Target, DUF7768 domain-containing protein from Gammaproteobacteria bacterium: MRVFISGPYGDHNPKEVIAENVRKADKVARDLMAAGHLVYCPHTMSHGWEDDSRLTRERYLELDFSFLRFWAEGICRIPGESVGADAEMREATRLGLKWVDMPDVGQTNTQGPGDSIAGGIGG

Starting binder, a nanobody numbered sequentially along the chain shown: QVQLVESGGGLVQAGGSLRLSCAASRRTIGYASTAWFRQAPGKEREFVAKIRGYDGSTTYGDSVKGRFTISRDKGKNTVYLQMDSLKPEDTAVYYCAAGFSSSDDTSEEKFEYWGQGTQVTVSS

The predicted pose of the binder on its target:
């Protein structure tokens, strides 16, 4: 499934917290790829672009929402407070995207581990 | 189309208990904050309780603290309101609401989706 990865990034966080958020998202992305999904991970897509003053926050948002709206079939929400991830989840719900559970040791038998992270189950 | 469906309302004697349920039609609502609001006849709609989807944290209105408990059924996309020690003042239409704000804010504006409401009547 084509999966958009949504989660906390860097809003008002120290540099170390940003780096940890990117590492967590990168691991989620690689685990979902290994399980047979195709992924878009905003955290790793634009990593290293932050110092290019020609690229505004609005431009990054346009990039991410283009994948969300025209490419994604599902969304995986990494836990944590994030205004950006909230907006992505709101849009994914409006679009009717599927829930994709946080990965664990291999994809388990279709019901996702909702009671450990996500709090819900796929159908 | 997101739908929220409340159930479990009814008539109960003062001091009794009721359990309300709210079921969501979309799985991604499981990440949302889910809340209960209530409106008595001639009154403004008031916040009752909220559970935040991604961490399970709860918030209660002052008038219901210690008597009401909000919870979520793992894996069933359903939120519950357990109402104990009910009073005639708890008589209202109870609405389920959901919103993707991850903040602590309990204002109605933070909730994008609303159910039709279920009547709770507490007789003395």
């Amino acid at each position: 499934m084509r999966v958009f990865i949504s989660g906390p990034y860097g809003d008002h966080n120290p540099k170390e917290v940003i780096a940890e958020n990117v590492r967590k998202a990168d691991k989620v992305a690689r685990d979902l790829m290994a399980a047979g999904h195709l992924v878009y991970c905003p955290h790793t897509m634009s990593h290293g672009w932050e110092d290019d003053s020609r690229l505004t926050r609005e431009r990054y948002l346009e990039l991410d929402f283009s994948f969300l709206r025209f490419w994604a079939e599902g969304i995986c929400r990494i836990p944590g407070e994030s205004v950006g991830a909230d907006a992505e989840m709101r849009e994914a719900t409006r679009l009717g995207l599927k829930w994709v559970d946080m990965p664990d040791v291999g994809q388990t038998n279709t019901q996702g581990p909702g009671d450990s992270i996500a709090g819900g189950i796929g159908g | 189309q997101v739908q929220l469906v409340e159930s479990g309302g009814g008539l109960v004697q003062a001091g009794g208990s009721l359990r309300l349920s709210c079921a969501a039609s979309r799985r991604t609502i499981g990440y949302a904050s889910t809340a209960w609001f209530r409106q008595a006849p001639g009154k403004e709609r008031e916040f009752v309780a909220k559970i935040r989807g991604y961490d399970g944290s709860t918030t209660y209105g002052d008038s219901v603290k210690g008597r009401f408990t909000i919870s979520r059924d793992k894996g069933k996309n359903t939120v519950y309101l357990q109402m104990d020690s009910l009073k005639p003042e708890d008589t209202a239409v109870y609405y389920c609401a959901a919103g993707f704000s991850s903040s602590d804010d309990t204002s109605e504006e933070k909730f994008e989706y609303w159910g039709q409401g279920t009547q709770v009547t507490v007789s003395s």

Every structure described here is modelled, and every verdict on binding comes from a computed prediction about the interface, not from a measurement.

Step 1 makes two swaps in the starting design, Tyr31Lys in the first binding loop (CDR1) and Phe100Arg in the third (CDR3), and together they make predicted binding much weaker. In the starting design, Tyr31 lies against the target's Arg77, Met89 and Trp99 and hydrogen-bonds to Trp99, while Phe100 rests on Met89, Arg90 and Thr93 of a target helix. The modelled double mutant has no reliable placement, so its new contacts cannot be read. A likely reason is charge: both swaps replace an aromatic ring with a positive side chain in a region that already holds the target's Arg77 and Arg90. The starting design remains the best design so far.

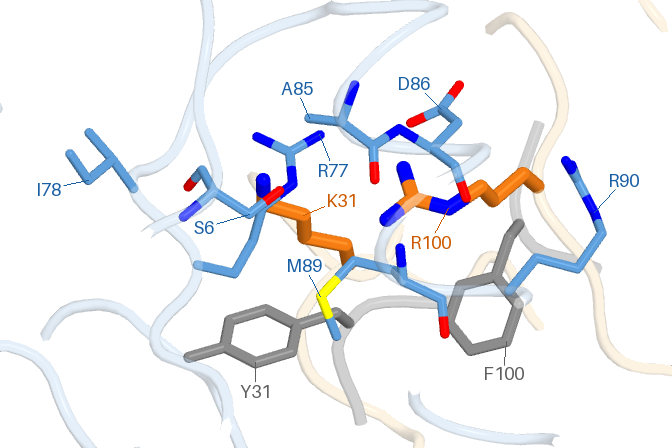
Close-up of Tyr31Lys and Phe100Arg laid onto the earlier design's pose, with the old side chains gray, the new ones orange and target residues including Arg77, Asp86, Met89 and Arg90 blue. In every panel, a dashed line is a polar contact in that particular model; only those that persist from model to model count as bonds in the text.

Step 2 combines Arg27Lys, Tyr31Asp, Phe100Val and Ser102Arg. Honestly, this mutant looks like a large step backward in the predictions. Arg27, in CDR1, starts out against the target's Trp99. Ser102, in CDR3, packs on Glu81 and hydrogen-bonds to the backbone of Ser82 and to Asp86, the latter through both its side chain and its backbone. None of these contacts can be traced in the mutant, whose position on the target is uncertain. The loss of two aromatic rings, at 31 and 100, may be part of the cause, but four swaps arrive together and cannot be separated. The starting design is kept.

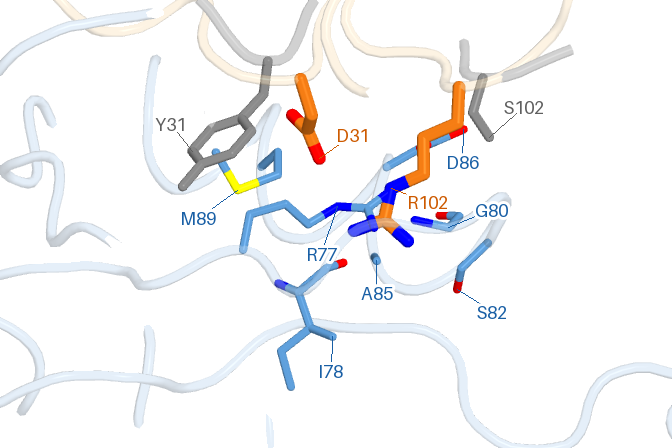
Close-up of Ser102Arg and Tyr31Asp laid onto the earlier design's pose, with target residues including Arg77, Gly80, Ser82, Asp86 and Met89.

Step 3 tries Arg27Asn, Phe100Met and Ser101Lys on the same design. Scoring the three together suggests much poorer binding to the target. Ser101 sits in CDR3 next to Phe100 and only grazes the target's Asp86 and Arg90, so it has little contact to lose. Phe100 has far more, and methionine there stays nonpolar but is no longer aromatic. That may matter beside Met89 and Arg90, though the model gives no dependable pose to confirm it. The starting design stands.

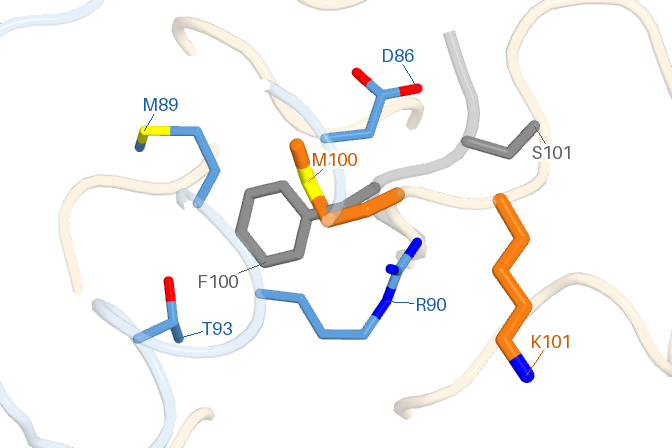
Close-up of Phe100Met and Ser101Lys laid onto the earlier design's pose, with the target's Asp86, Met89, Arg90 and Thr93.

Step 4 pairs Tyr54Arg, in the second binding loop (CDR2), with Phe100Tyr. Introduce both and what you get is a large predicted decline in binding. Tyr54 had rested on the target's Pro79 and Gly80, and Phe100 on Met89, Arg90 and Thr93; the mutant's own contacts are too uncertain to describe. Tyrosine at 100 keeps the ring but adds a polar hydroxyl, which may suit this largely nonpolar contact less well. The arginine at 54 could equally be responsible. The starting design is still the best design so far.

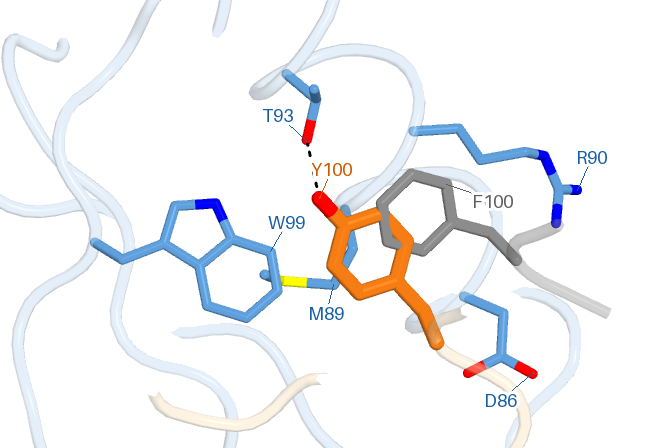
Close-up of Phe100Tyr, with the target's Asp86, Met89, Arg90, Thr93 and Trp99.

Step 5 brings in Ala32Met in CDR1 and Ser102Tyr and Glu112Asp in CDR3. Relative to the best design so far, the trio makes the binder a much better predicted binder of the target. Ala32 had no steady contact; Met32 now packs on the target's Trp99. Ser102 gives up its hydrogen bonds to Ser82 and Asp86, and Tyr102 instead lies across Arg77, Pro79, Gly80 and Glu81. Asp112 keeps both the packing and the salt bridge that Glu112 made with Arg90. The whole binder also shifts: Val2 and Arg26 move onto Trp99 and the backbone of Gln1 bonds to that of Thr93, while Arg27 leaves Trp99 and Thr28 leaves Met89. More nonpolar and aromatic surface against the target probably helps, though no single swap can claim the gain. All three are carried forward.

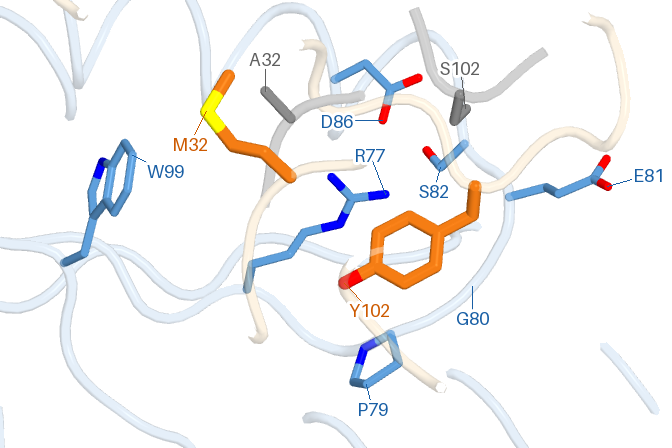
Close-up of Ser102Tyr and Ala32Met, with target residues including Arg77, Pro79, Glu81, Asp86 and Trp99.

Step 6 adds Tyr102Trp and Ser103Phe to that design, and the pair makes predicted binding weaker. The contacts alone would not suggest it. Trp102 holds on to all four of Tyr102's target neighbors and gains a backbone hydrogen bond to Asp86. Ser103, which had only grazed Glu81, becomes a phenylalanine packed on Glu81, Ser82 and Val83. Nearby, Phe100 gains Thr93 but loses Asp86. One possible cost is the greasy Phe103 lying against the charged Glu81. Neither swap is kept.

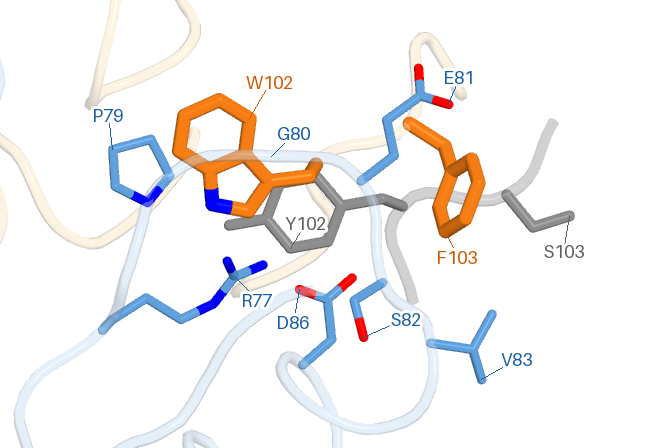
Close-up of Tyr102Trp and Ser103Phe, with target residues including Arg77, Pro79, Glu81, Val83 and Asp86.

Step 7 swaps two other CDR3 residues, Ser101Trp and Asp104Lys. Honestly, the double mutant looks like a large step backward, as far as the prediction goes. Trp101 touches the target's Asp86 as lightly as Ser101 did, despite its much larger side chain. Asp104 had skimmed Glu81, a residue of like charge; Lys104 has the opposite charge but settles into no steady contact with the target. These small changes do not explain so large a drop. The design from step 5 stays in place.

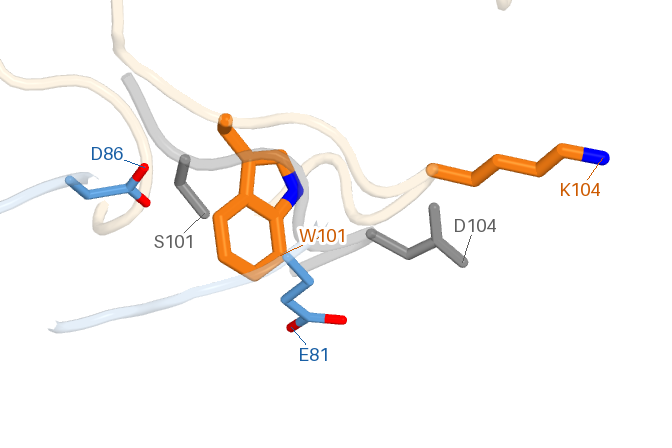
Close-up of Ser101Trp and Asp104Lys, with the target's Glu81 and Asp86.

Step 8 changes four neighbors in CDR3: Ser101Asn, Tyr102Gln, Ser103Arg and Asp104Tyr. Scoring them together suggests much poorer binding to the target. Gln102 loses the packing Tyr102 had on Arg77, Pro79, Gly80 and Glu81, leaving a backbone hydrogen bond to Asp86. Arg103 does pack on the oppositely charged Glu81, but Asn101 only grazes Asp86 and Tyr104 finds no steady partner. The binder shifts as well, and Gln1 and Val2 lose their contacts with Thr93 and Trp99. This broad loss of contact is a plausible cause, but it cannot be pinned on one swap. The step 5 design is retained.

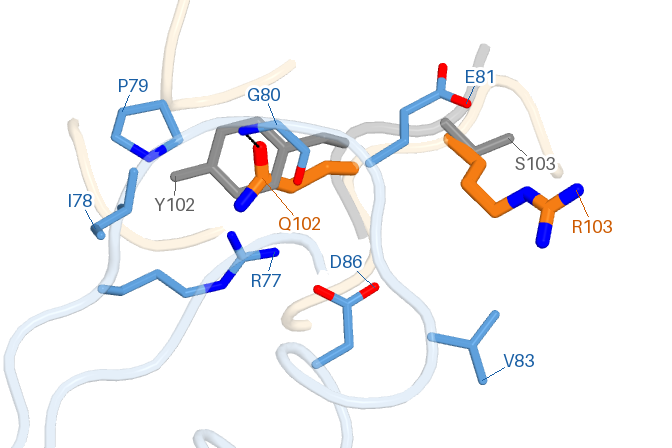
Close-up of Tyr102Gln and Ser103Arg, with target residues including Arg77, Pro79, Gly80, Glu81 and Asp86.

Step 9 again includes Tyr102Gln, now with three CDR1 swaps, Thr28Ala, Gly30Asn and Tyr31Phe. Introduce the four and what you get is a predicted improvement in binding. This time Gln102 packs on Pro79 and Gly80, and its side chain hydrogen-bonds to the backbone of Gly80. Phe31 gives up Tyr31's hydrogen bonds to Asp101 but packs on Trp99, Val100 and Asp101. Ala28 just reaches Trp99, Asn30 touches nothing on the target, and Phe100 gains Thr93. A polar glutamine that can bond to the target's backbone may suit this spot, but step 8 shows that its effect depends on the swaps around it. All four are carried forward.

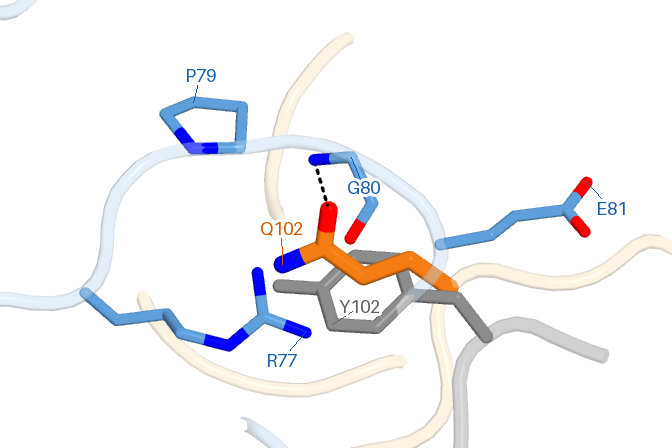
Close-up of Tyr102Gln, with the target's Arg77, Pro79, Gly80 and Glu81.

Step 10 introduces Asp55Glu in CDR2 and Phe100Tyr, Ser101Thr and Ser103Asp in CDR3. Relative to the best design so far, they make the binder a much poorer predicted binder of the target. Phe100 had by now settled among Asp86, Met89, Arg90, Thr93 and Trp99, and Ser103 was packing on Glu81. Asp55 had no steady contact, and Ser101 only a slight one with Asp86. The mutant's placement is unreliable, so the new contacts are unknown. Asp103 would bring a negative charge close to Glu81, a likely penalty, and tyrosine at 100 is again among the suspects. The step 9 design is kept.

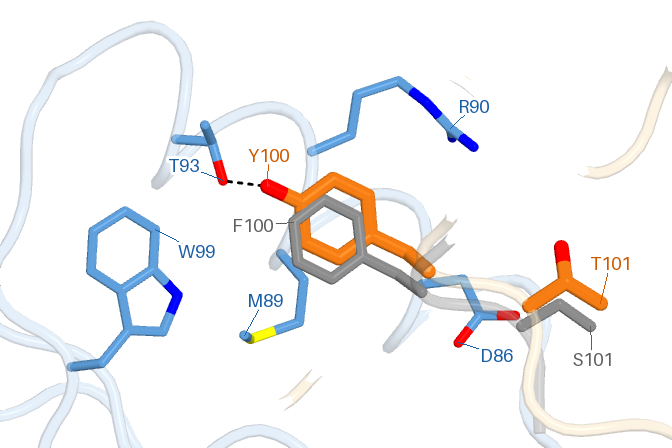
Close-up of Phe100Tyr and Ser101Thr, with the target's Asp86, Met89, Arg90, Thr93 and Trp99.

Step 11 tests Asp55Glu, Gln102Asp and Tyr113Val, and together they make predicted binding much weaker. Asp102 still hydrogen-bonds to the backbone of Gly80 and adds a backbone-to-backbone bond with Glu81, but it no longer packs on Pro79. Glu55 only skims the target's Gln111, and Val113 loses the light touch Tyr113 had on Thr93. The pose moves, taking Met32 off Trp99 and Phe100 off Asp86. Placing a negative side chain near Glu81 may be part of the problem. The step 9 design stands.

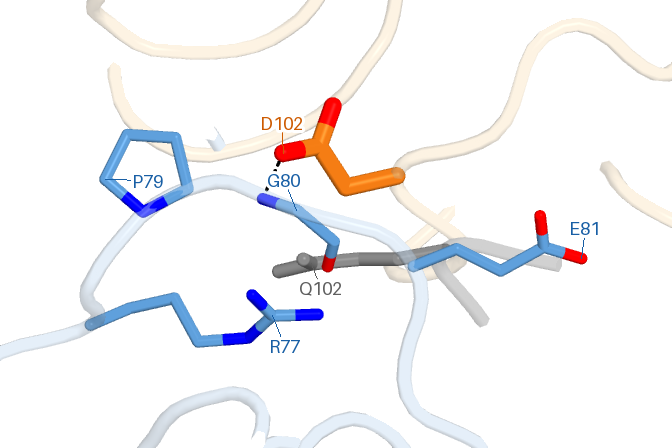
Close-up of Gln102Asp, with the target's Arg77, Pro79, Gly80 and Glu81.

Step 12 combines Phe31Met, Phe100Gln and Asp112Glu. Honestly, the triple mutant looks like a large step backward by prediction. Phe31 had packed on Trp99, Val100 and Asp101, Phe100 on its five target neighbors, and Asp112 on Arg90 with a salt bridge. No trustworthy pose shows what replaces them. Losing both aromatic rings is the likelier cause, since glutamate at 112 had made the same contacts with Arg90 in the starting design. None of the three is kept.

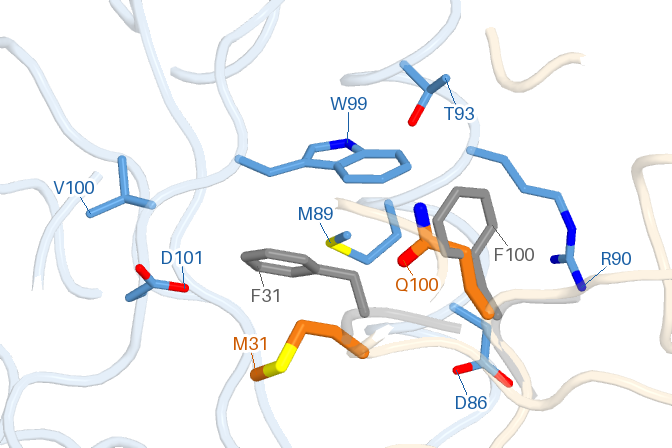
Close-up of Phe100Gln and Phe31Met laid onto the earlier design's pose, with target residues including Met89, Arg90, Trp99, Val100 and Asp101.

Step 13 makes two swaps in CDR1, Ile29Val and Thr34Ile. Scoring the pair suggests better binding to the target. Neither residue has a steady target contact before or after, and the one gain listed nearby is Gln102 packing on Arg77. The contacts therefore explain little; an indirect effect on the shape of the loops is possible but not shown. Both swaps are carried forward.

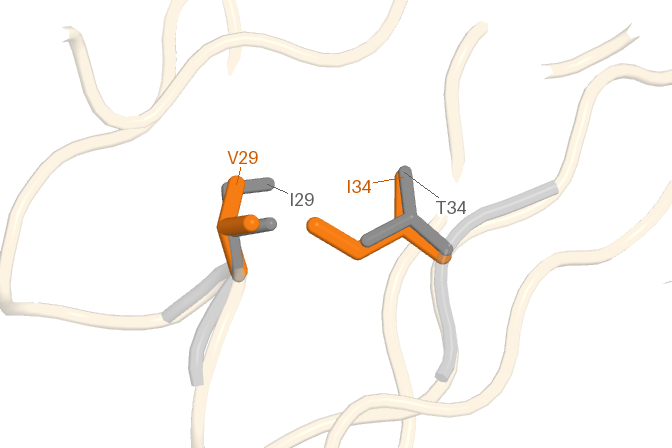
Close-up of Ile29Val and Thr34Ile, with no target residue near enough to be drawn.

Step 14 turns to CDR3 with Phe100Lys and Gln102Trp. Introduce both and what you get is a large predicted decline in binding. Phe100 had been packing on Asp86, Met89, Arg90, Thr93 and Trp99, with a backbone hydrogen bond to Arg77. Gln102 had covered Arg77, Pro79 and Gly80 and bonded to the backbone of Gly80. The mutant cannot be placed with confidence. A lysine close to Arg77 and Arg90 brings like charges together, which probably hurts, though Trp102 may contribute. The step 13 design remains the best design so far.

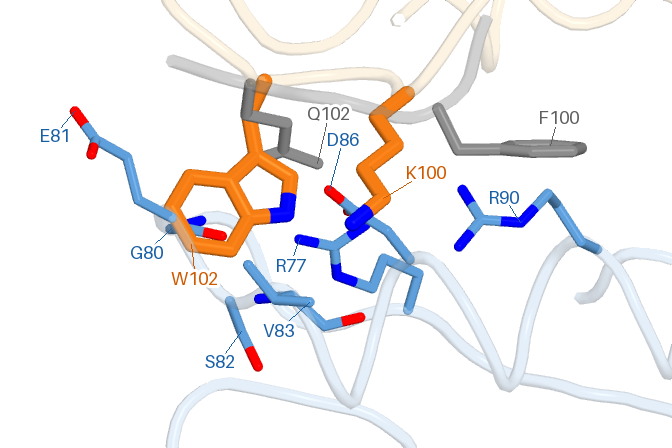
Close-up of Gln102Trp and Phe100Lys laid onto the earlier design's pose, with target residues including Arg77, Gly80, Glu81, Asp86 and Arg90.

Step 15 swaps Arg26Glu and Ala28Met in CDR1. Relative to the best design so far, they make the binder a poorer predicted binder of the target. Arg26 had packed on Trp99 and hydrogen-bonded through its side chain to the backbone of Leu97; Glu26 only brushes Trp99. Met28 does pack on Trp99, and Arg27 gains both packing on Trp99 and a hydrogen bond to its backbone. Against that, Val2 leaves Trp99 and Gln102 leaves Arg77. The lost bond to Leu97 may outweigh the new contacts. Neither swap is kept.

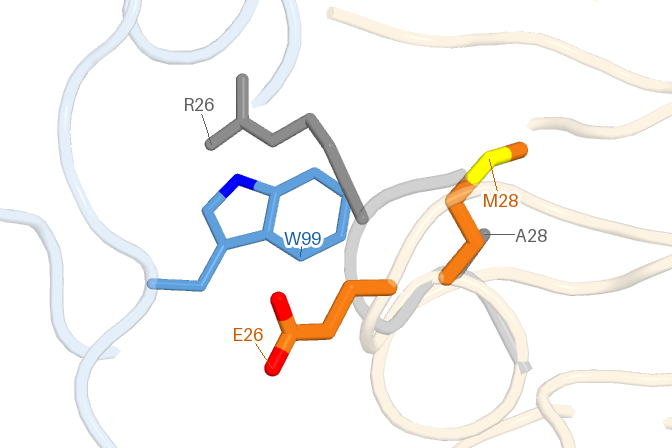
Close-up of Arg26Glu and Ala28Met, with the old binder laid onto the new pose and the target's Trp99 shown.

Step 16 joins Arg26Lys, Tyr54Leu, Phe100Tyr and Ser101Tyr, and this set makes predicted binding much weaker. Lys26 loses the bond to Leu97, as Glu26 did. Leu54 keeps Pro79 and adds Arg77. Tyr100 gains a hydrogen bond to Thr93 but loses its packing on Thr93 and Trp99 and its backbone bond to Arg77, while Tyr101 only grazes Asp86 and Arg90. Elsewhere, Val2 leaves Trp99 and Gln102 loses both Arg77 and its bond to Gly80. The added polar hydroxyl at 100 may again be unwelcome, but the four swaps cannot be told apart. The step 13 design is unchanged.

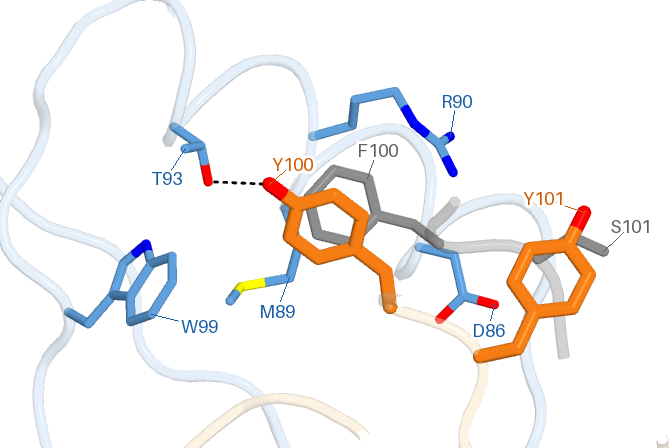
Close-up of Phe100Tyr and Ser101Tyr, with the target's Asp86, Met89, Arg90, Thr93 and Trp99.

The best design overall is therefore the one from step 13, which carries the swaps of steps 5, 9 and 13 and is predicted to bind much more strongly than the starting design: QVQLVESGGGLVQAGGSLRLSCAASRRAVNFMSIAWFRQAPGKEREFVAKIRGYDGSTTYGDSVKGRFTISRDKGKNTVYLQMDSLKPEDTAVYYCAAGFSQSDDTSEEKFDYWGQGTQVTVSS

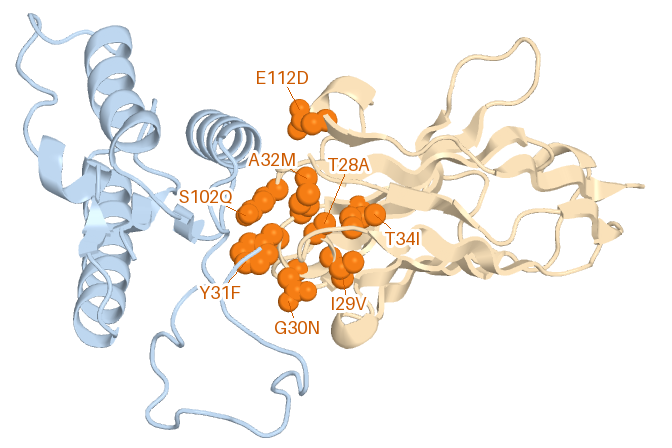
The whole final complex, with the target pale blue, the binder pale orange and the side chains that differ from the start shown as orange spheres.

What this target seems to want is a nonpolar, partly aromatic surface edged with well-placed polar groups. The predictions favor phenylalanine at 100, set among Asp86, Met89, Arg90, Thr93 and Trp99: arginine, valine, methionine, tyrosine, glutamine and lysine each appeared there only in weaker combinations. Around Trp99 they favor Phe31 and Met32, with Arg26 also bonding to the backbone of Leu97. Position 102 does well with a side chain that covers Pro79 and Gly80; tyrosine and then glutamine were carried forward, while arginine, tryptophan and aspartate were not. An acid at 112 suits Arg90, and Tyr54 is best left on Pro79. The things to avoid are positive charge at 31 or 100, near Arg77 and Arg90, and extra negative charge at 102 or 103, near Glu81. Larger side chains at 101 gained almost nothing. Since every step changed at least two residues, these are leanings to test one swap at a time, not settled rules.